The target is an ArsR family transcriptional regulator from Acetobacteraceae.

Target sequence: MKTHITEERRWRILSFLADASGRSLNEDVLLLCFRELGFPTDVVELRHDLDHLERHGCVKLIDYRLEMGRHLFVVRLTAGGLQTWRCERPVSGVAGRKPL

Starting nanobody, numbered sequentially along the chain: QVQLQESGGGLVQAGGSLRLSCAASGRTSSIKTTGWFRQAPGKEREFVTAIFLKVGITNYADSVKGRFTISRDNAKNTAYLQMNSLKPEDTAVYYCAGRKDVLSTNPADYDYWGQGTQVTVSS

A model of the two together, with the target as the first chain:
Amino acid sequence: MKTHITEERRWRILSFLADASGRSLNEDVLLLCFRELGFPTDVVELRHDLDHLERHGCVKLIDYRLEMGRHLFVVRLTAGGLQTWRCERPVSGVAGRKPL
Amino acid sequence: QVQLQESGGGLVQAGGSLRLSCAASGRTSSIKTTGWFRQAPGKEREFVTAIFLKVGITNYADSVKGRFTISRDNAKNTAYLQMNSLKPEDTAVYYCAGRKDVLSTNPADYDYWGQGTQVTVSS
């Protein structure tokens, strides 16, 4: 189901952050991670997922304004997001188990 | 099938440096992550460091941060572990491991293992 894939993608975002030093990655790096794993997503889907995760206390988005109106978003995993990744804190729209 | 071969282990004095290599052969495109683990006698295999090869994301165990550096040469299918400021507690068999997925600190998540190389740090 498409809802299952969205929930899996959101859990994967938490996983990438949890396993990286500093528990922080920029948006472009997250897109590369999905591409390398063969889990397709685009910047629009990723932004919707990140907004959802931030609203539920799983991540914090930091917006760096660049030249020519461009933005760089850095995504930081929160304590709540770490709990959600460990499946200790249920969050609507995020997989409650490690996806296959 | 993938084969991993460590090299560069040996005996070194405390405060010294050593560089380990992990050469991958076979179907190396299936390896997405290379990790280094170590095991001292009577202890469980513990995470040292890992790198998500094409993206370059790394993680380090707290005990080695600032002293150890993981790197790779994707053209040679080889990962490296530069170990500086070595301490006697770094003495262990060091294992290279490969994973088909993103980094992990859990050895159970790794799909391929080398046979290990001994590192001994003396006073």

Every structure and binding effect described here is a computed prediction, not a measurement.

Mutating the binder's threonine 58 to glycine and valine 102 to asparagine is predicted to render it far less sticky toward the target. In the starting design, our reference, Thr58 in CDR2 hydrogen-bonds through its backbone to target Ser21, while Val102 in CDR3 rests on target Phe16. The mutant has no reliable bound structure. Glycine may loosen the backbone and asparagine may be too polar for Phe16, but the effects cannot be separated.

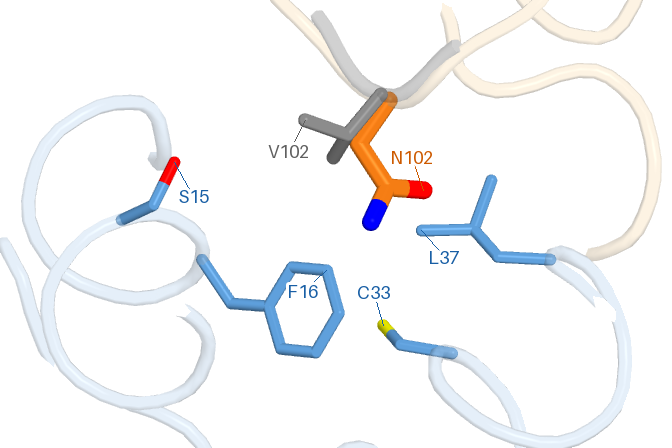
Valine 102 to asparagine, laid onto the reference pose near target Phe16, Cys33 and Leu37, with the old side chain gray, the new one orange and target residues blue. Throughout, dashed lines are the polar contacts of just the one model drawn; the text counts only contacts that most of the models share.

After valine 55 to threonine, predicted binding deteriorates sharply. Val55 in CDR2 lies against Leu32 and Cys33 on a target helix, and the mutant cannot be placed with confidence. Threonine has nearly the same shape but swaps a methyl for a hydroxyl, which suggests that this patch needs a nonpolar partner.

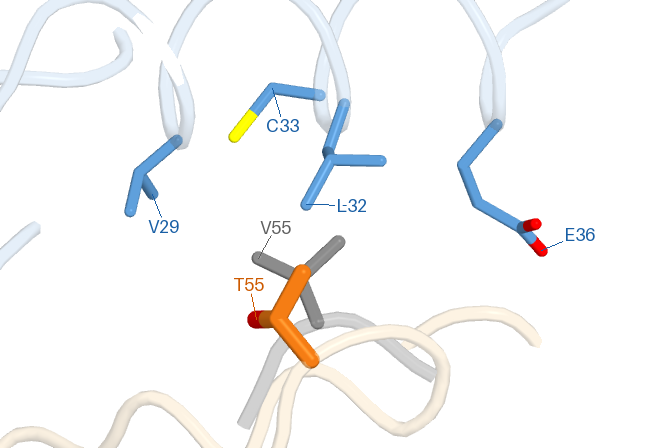
Valine 55 to threonine, laid onto the reference pose beside target Leu32 and Cys33.

For the asparagine 59 to glutamine mutant, computed affinity declines steeply. Asn59 in CDR2 sits against target Asp19 and hydrogen-bonds to its backbone and to target Ser21. Glutamine keeps the amide, yet no dependable pose emerges. Its extra methylene probably carries the amide past those partners.

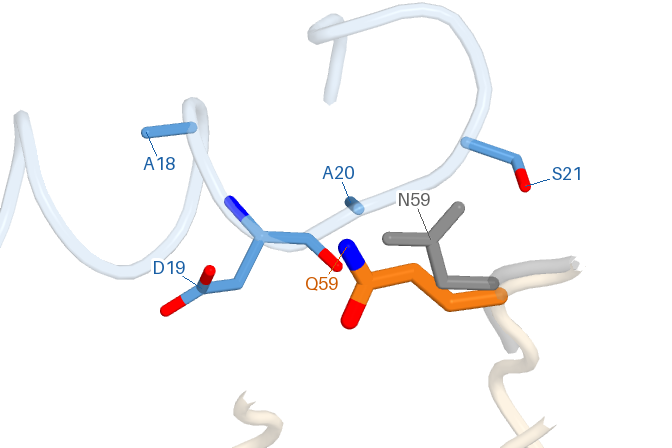
Asparagine 59 to glutamine, laid onto the reference pose near target Asp19 and Ser21.

Isoleucine 31 to valine is predicted to be favorable, and this mutant becomes the reference. Neither side chain at this CDR1 position keeps a steady hold on the target, so the contacts do not explain the gain.

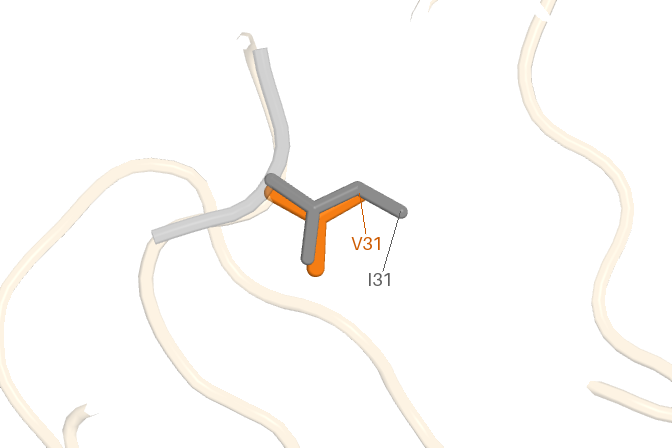
Isoleucine 31 to valine, with no target residue close enough to be drawn.

Under lysine 32 to leucine together with lysine 100 to threonine, expected affinity goes far down. Lys32 in CDR1 leans on target Glu36 and forms a salt bridge with it, whereas Lys100 in CDR3 only grazes target Leu37. The mutant's placement is uncertain. Losing the charge opposite Glu36 is a plausible cause, though neither mutation is tested alone.

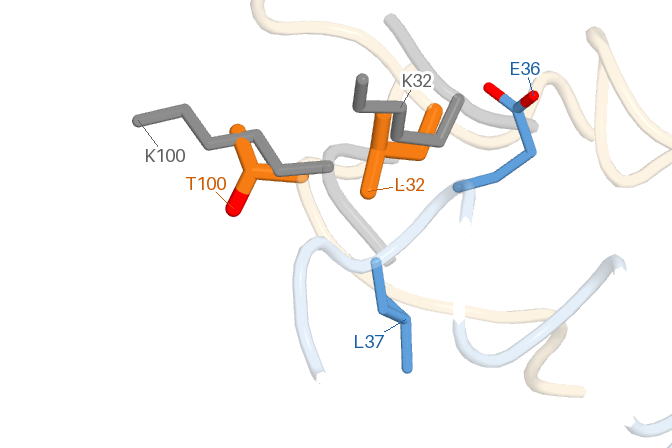
Lysine 32 to leucine and lysine 100 to threonine, with target Glu36 and Leu37.

Changing leucine 103 to isoleucine makes the modelled binder much less sticky. Leu103 in CDR3 lies against target Asp19, and with isoleucine no convincing complex forms. These side chains are isomers of similar hydrophobicity, so shape is the likely issue: branching next to the backbone may not suit this stretch of the loop.

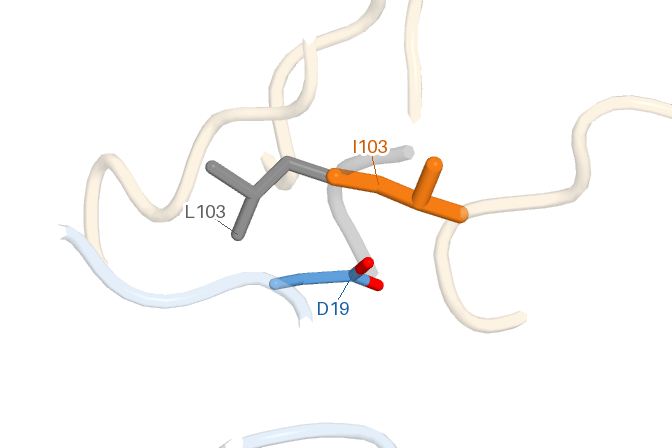
Leucine 103 to isoleucine, beside target Asp19.

With serine 104 to arginine and threonine 105 to serine, predicted binding improves, and both mutations pass into the reference. The old CDR3 residues merely brush target Asp19. Now Arg104 reaches to the backbone of target Ser15 with a hydrogen bond and lies against target Trp85, while Ser105 hydrogen-bonds to Asp19 through both backbone and side chain.

Elsewhere, binder Lys32 loses its packing on Glu36, Asn59 its hydrogen bond to Ser21, and Leu103 its close fit to Asp19. The new interactions seem to outweigh these losses, although neither mutation can take the credit alone.

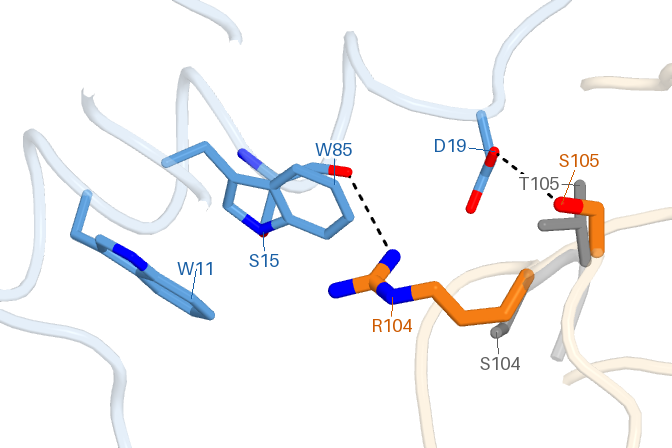
Serine 104 to arginine and threonine 105 to serine, with target Ser15, Asp19 and Trp85.

For the mutant combining valine 55 to isoleucine and arginine 104 to phenylalanine, predicted affinity falls a long way. No trustworthy pose remains. Isoleucine may crowd target Leu32 and Cys33, where valine fits. Phenylalanine could in principle lie against target Trp85, but its ring cannot replace arginine's hydrogen bond to Ser15. Either change could be responsible.

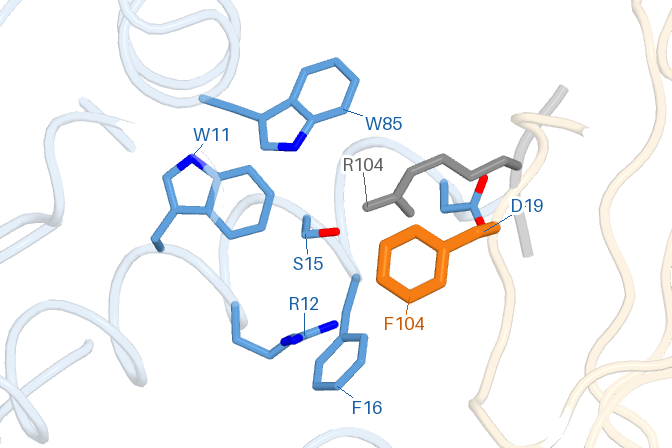
Arginine 104 to phenylalanine, with target Ser15, Asp19 and Trp85.

Leucine 103 to histidine is computed to be strongly unfavorable. In the current reference, Leu103 makes only glancing contact with target Asp19, yet the mutant has no settled position on the target. So slight a contact does not explain the loss, and leucine may instead help to shape CDR3.

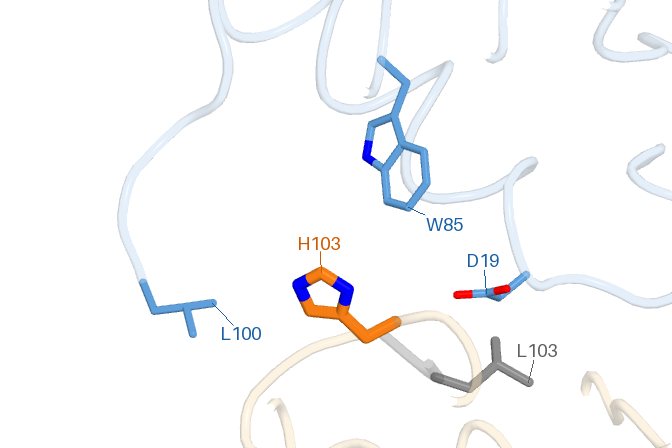
Leucine 103 to histidine, laid onto the reference pose near target Asp19, Trp85 and Leu100.

Under serine 105 to histidine, modelled affinity drops heavily. Ser105 hydrogen-bonds to target Asp19, and the mutant gives no reliable complex. Histidine can also donate a hydrogen bond, but its ring may be too bulky to let the backbone approach the aspartate as it does with serine.

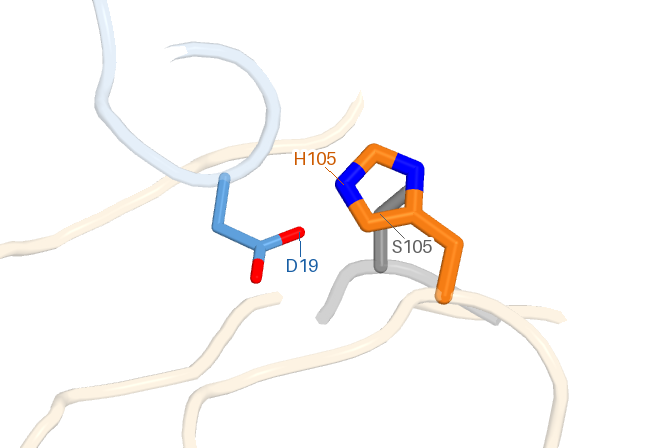
Serine 105 to histidine, beside target Asp19.

Mutating isoleucine 57 to phenylalanine is expected to leave the binder far less sticky. Ile57 in CDR2 nestles among target Ala20, Leu25 and Val29, a nonpolar patch assembled from a loop, a strand and a helix. The mutant cannot be docked convincingly, perhaps because a broad, rigid ring does not fit that space.

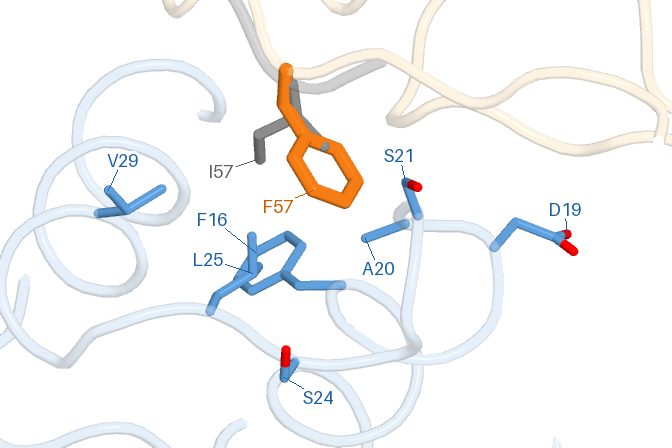
Isoleucine 57 to phenylalanine, laid onto the reference pose among target Ala20, Leu25 and Val29.

After isoleucine 57 to alanine, computed binding deteriorates severely. Again there is no dependable pose. A lone methyl group probably cannot span target Ala20, Leu25 and Val29 as isoleucine does. With both a larger and a smaller residue faring badly, the patch appears to select for fit as well as hydrophobicity.

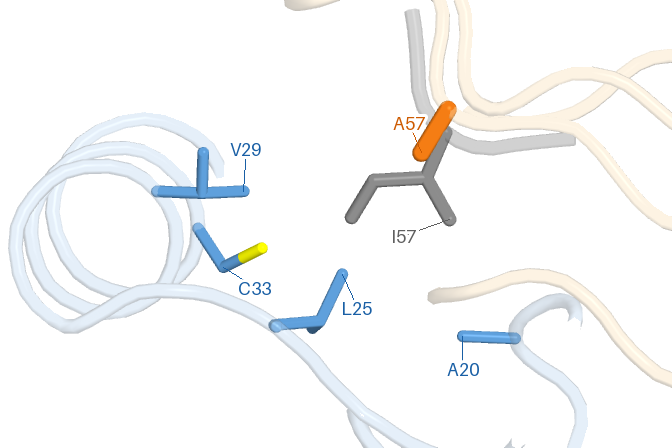
Isoleucine 57 to alanine, laid onto the reference pose near target Ala20, Leu25 and Val29.

For isoleucine 57 to leucine paired with arginine 104 to serine, predicted affinity declines greatly. Here the mutant does hold a pose. Leu57 keeps target Leu25 and Val29 but loses Ala20, and Ser104 gives up target Ser15 and Trp85, only skimming Asp19. Binder Ser105 also loses its hydrogen bonds to Asp19, and Asn59 its packing on Ser21.

In return, binder Thr58 regains a backbone hydrogen bond to Ser21 and Leu103 settles back against Asp19, which is apparently too little. Ser105 may depend on Arg104 for its position, though the change at 57 clouds that inference.

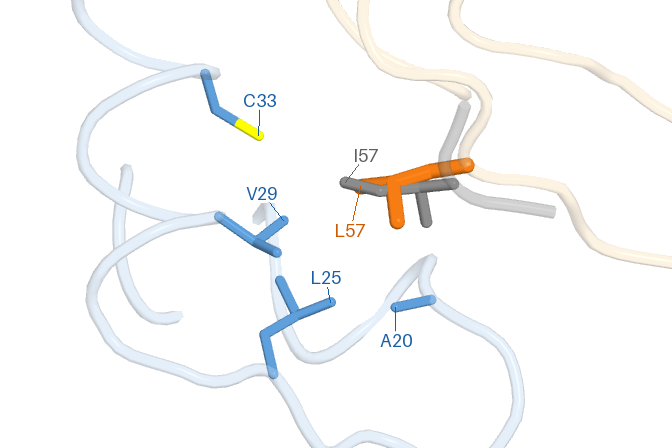
Isoleucine 57 to leucine, with target Ala20, Leu25 and Val29.

Phenylalanine 52 to isoleucine with aspartate 101 to methionine is predicted to be highly unfavorable. Phe52 in CDR2 covers Cys33, Glu36 and Leu37 along a target helix, and Asp101 in CDR3 forms a salt bridge with target Arg12. The mutant's binding mode is unresolved. It gives up both a broad ring and a complementary charge, and either loss might be enough.

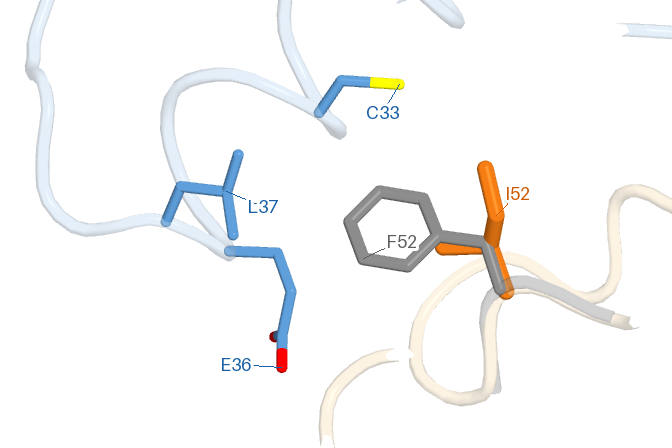
Phenylalanine 52 to isoleucine, laid onto the reference pose by target Cys33, Glu36 and Leu37.

Under leucine 103 to phenylalanine, expected affinity goes down sharply. Leucine's light touch on target Asp19 gives way to a complex too uncertain to interpret. Isoleucine, histidine and phenylalanine all fare poorly here, which points to a need for leucine's particular shape, although the contacts do not show why.

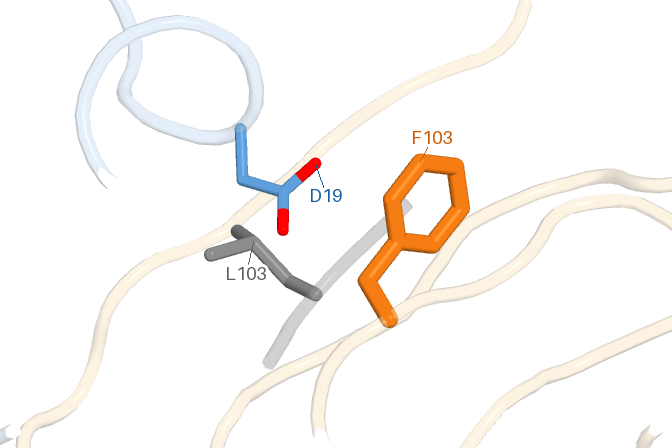
Leucine 103 to phenylalanine, beside target Asp19.

Changing valine 55 to tryptophan is predicted to make the binder much less sticky. Valine sits against target Leu32 and Cys33, where a large indole probably has no room, and the mutant finds no credible pose. Together with the threonine result, this suggests that the position must be both compact and nonpolar.

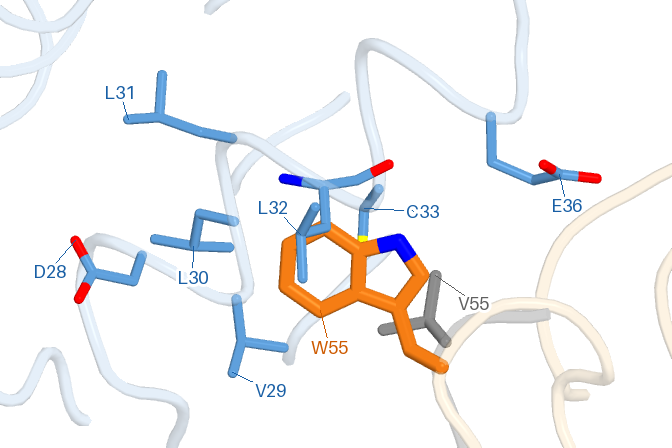
Valine 55 to tryptophan, laid onto the reference pose near target Val29, Leu32 and Cys33.

After valine 102 to tyrosine, modelled binding improves, and the mutant becomes the reference. Valine's packing partner is target Phe16. Tyr102 keeps that contact, extends it to target Asp19 and hydrogen-bonds to the Phe16 backbone. A ring tipped with a hydroxyl seems to suit this site because it offers both nonpolar surface and a polar group, whereas the asparagine tried earlier offers little of the former.

Binder Thr58 also recovers a backbone hydrogen bond to Ser21, and Leu103 again lies against Asp19. Meanwhile Asn59 stops packing on target Ala20 and Ser21, and Arg104 loses its hydrogen bond to Ser15.

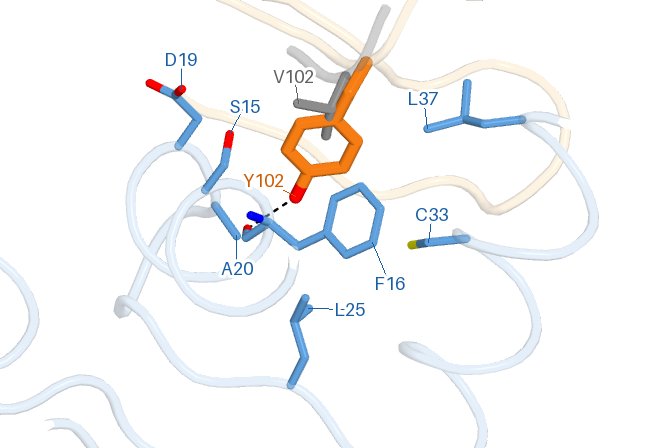
Valine 102 to tyrosine, with target Phe16 and Asp19 among the surrounding residues.

For phenylalanine 52 to serine combined with arginine 104 to proline, computed affinity declines drastically. In this reference, Arg104 forms a salt bridge with target Asp19, despite lying near the like charge of target Lys98. Proline removes that bridge and constrains the backbone, while serine is probably too small to cover target Cys33, Glu36 and Leu37. No reliable pose survives, and the blame cannot be divided.

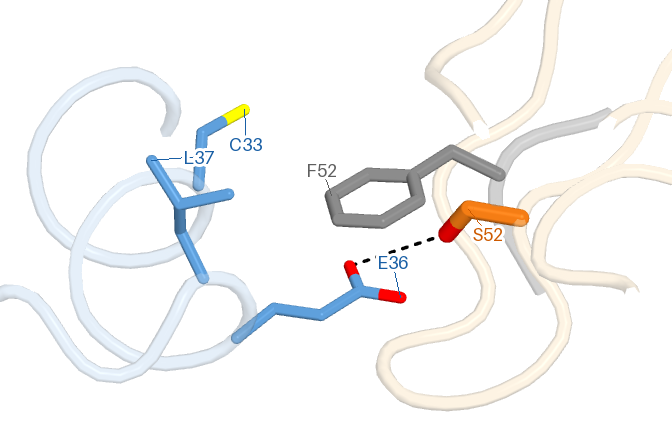
Phenylalanine 52 to serine, with target Cys33, Glu36 and Leu37.

The best design overall carries isoleucine 31 to valine, valine 102 to tyrosine, serine 104 to arginine and threonine 105 to serine. It is predicted to bind far better than the starting nanobody, with a confidently modelled interface.

Final sequence: QVQLQESGGGLVQAGGSLRLSCAASGRTSSVKTTGWFRQAPGKEREFVTAIFLKVGITNYADSVKGRFTISRDNAKNTAYLQMNSLKPEDTAVYYCAGRKDYLRSNPADYDYWGQGTQVTVSS

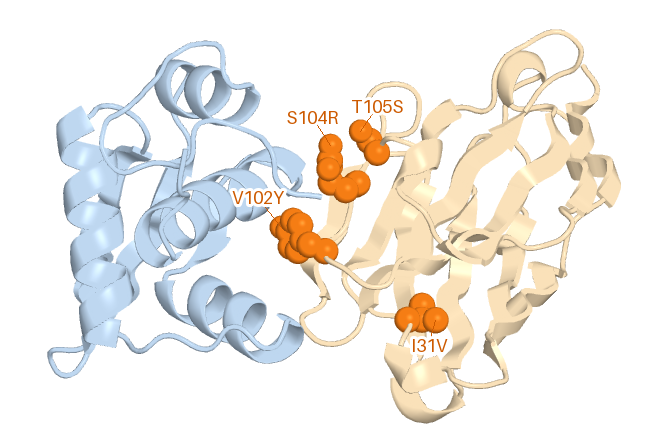
The whole final complex, with the target pale blue, the binder pale orange and the side chains that differ from the start as orange spheres.

For this target, the predictions favor closely fitted nonpolar side chains in CDR2: compact Val55 against target Leu32, and Ile57 among target Ala20, Leu25 and Val29. Every favored design also keeps Phe52 over target Cys33, Glu36 and Leu37. Next to these, the backbone of binder Thr58 pairs with target Ser21, and position 59 needs asparagine's short amide for target Asp19 and Ser21.

In CDR3, the predictions favor Tyr102 on target Phe16, with Leu103 and positively charged Arg104 at target Asp19. Small Ser105 accompanies them, although its hydrogen bonds are not a steady feature of the final complex. Salt bridges from binder Lys32 to target Glu36 and from binder Asp101 to target Arg12 complete the main contacts. These charges and Phe52 look worth keeping, though they are only ever replaced in double mutants.

The changes to avoid, by the same predictions, are polarity or bulk at 55, a larger or smaller side chain at 57, a longer amide at 59, rings or branching next to the backbone at 103, and a bulky residue at 105.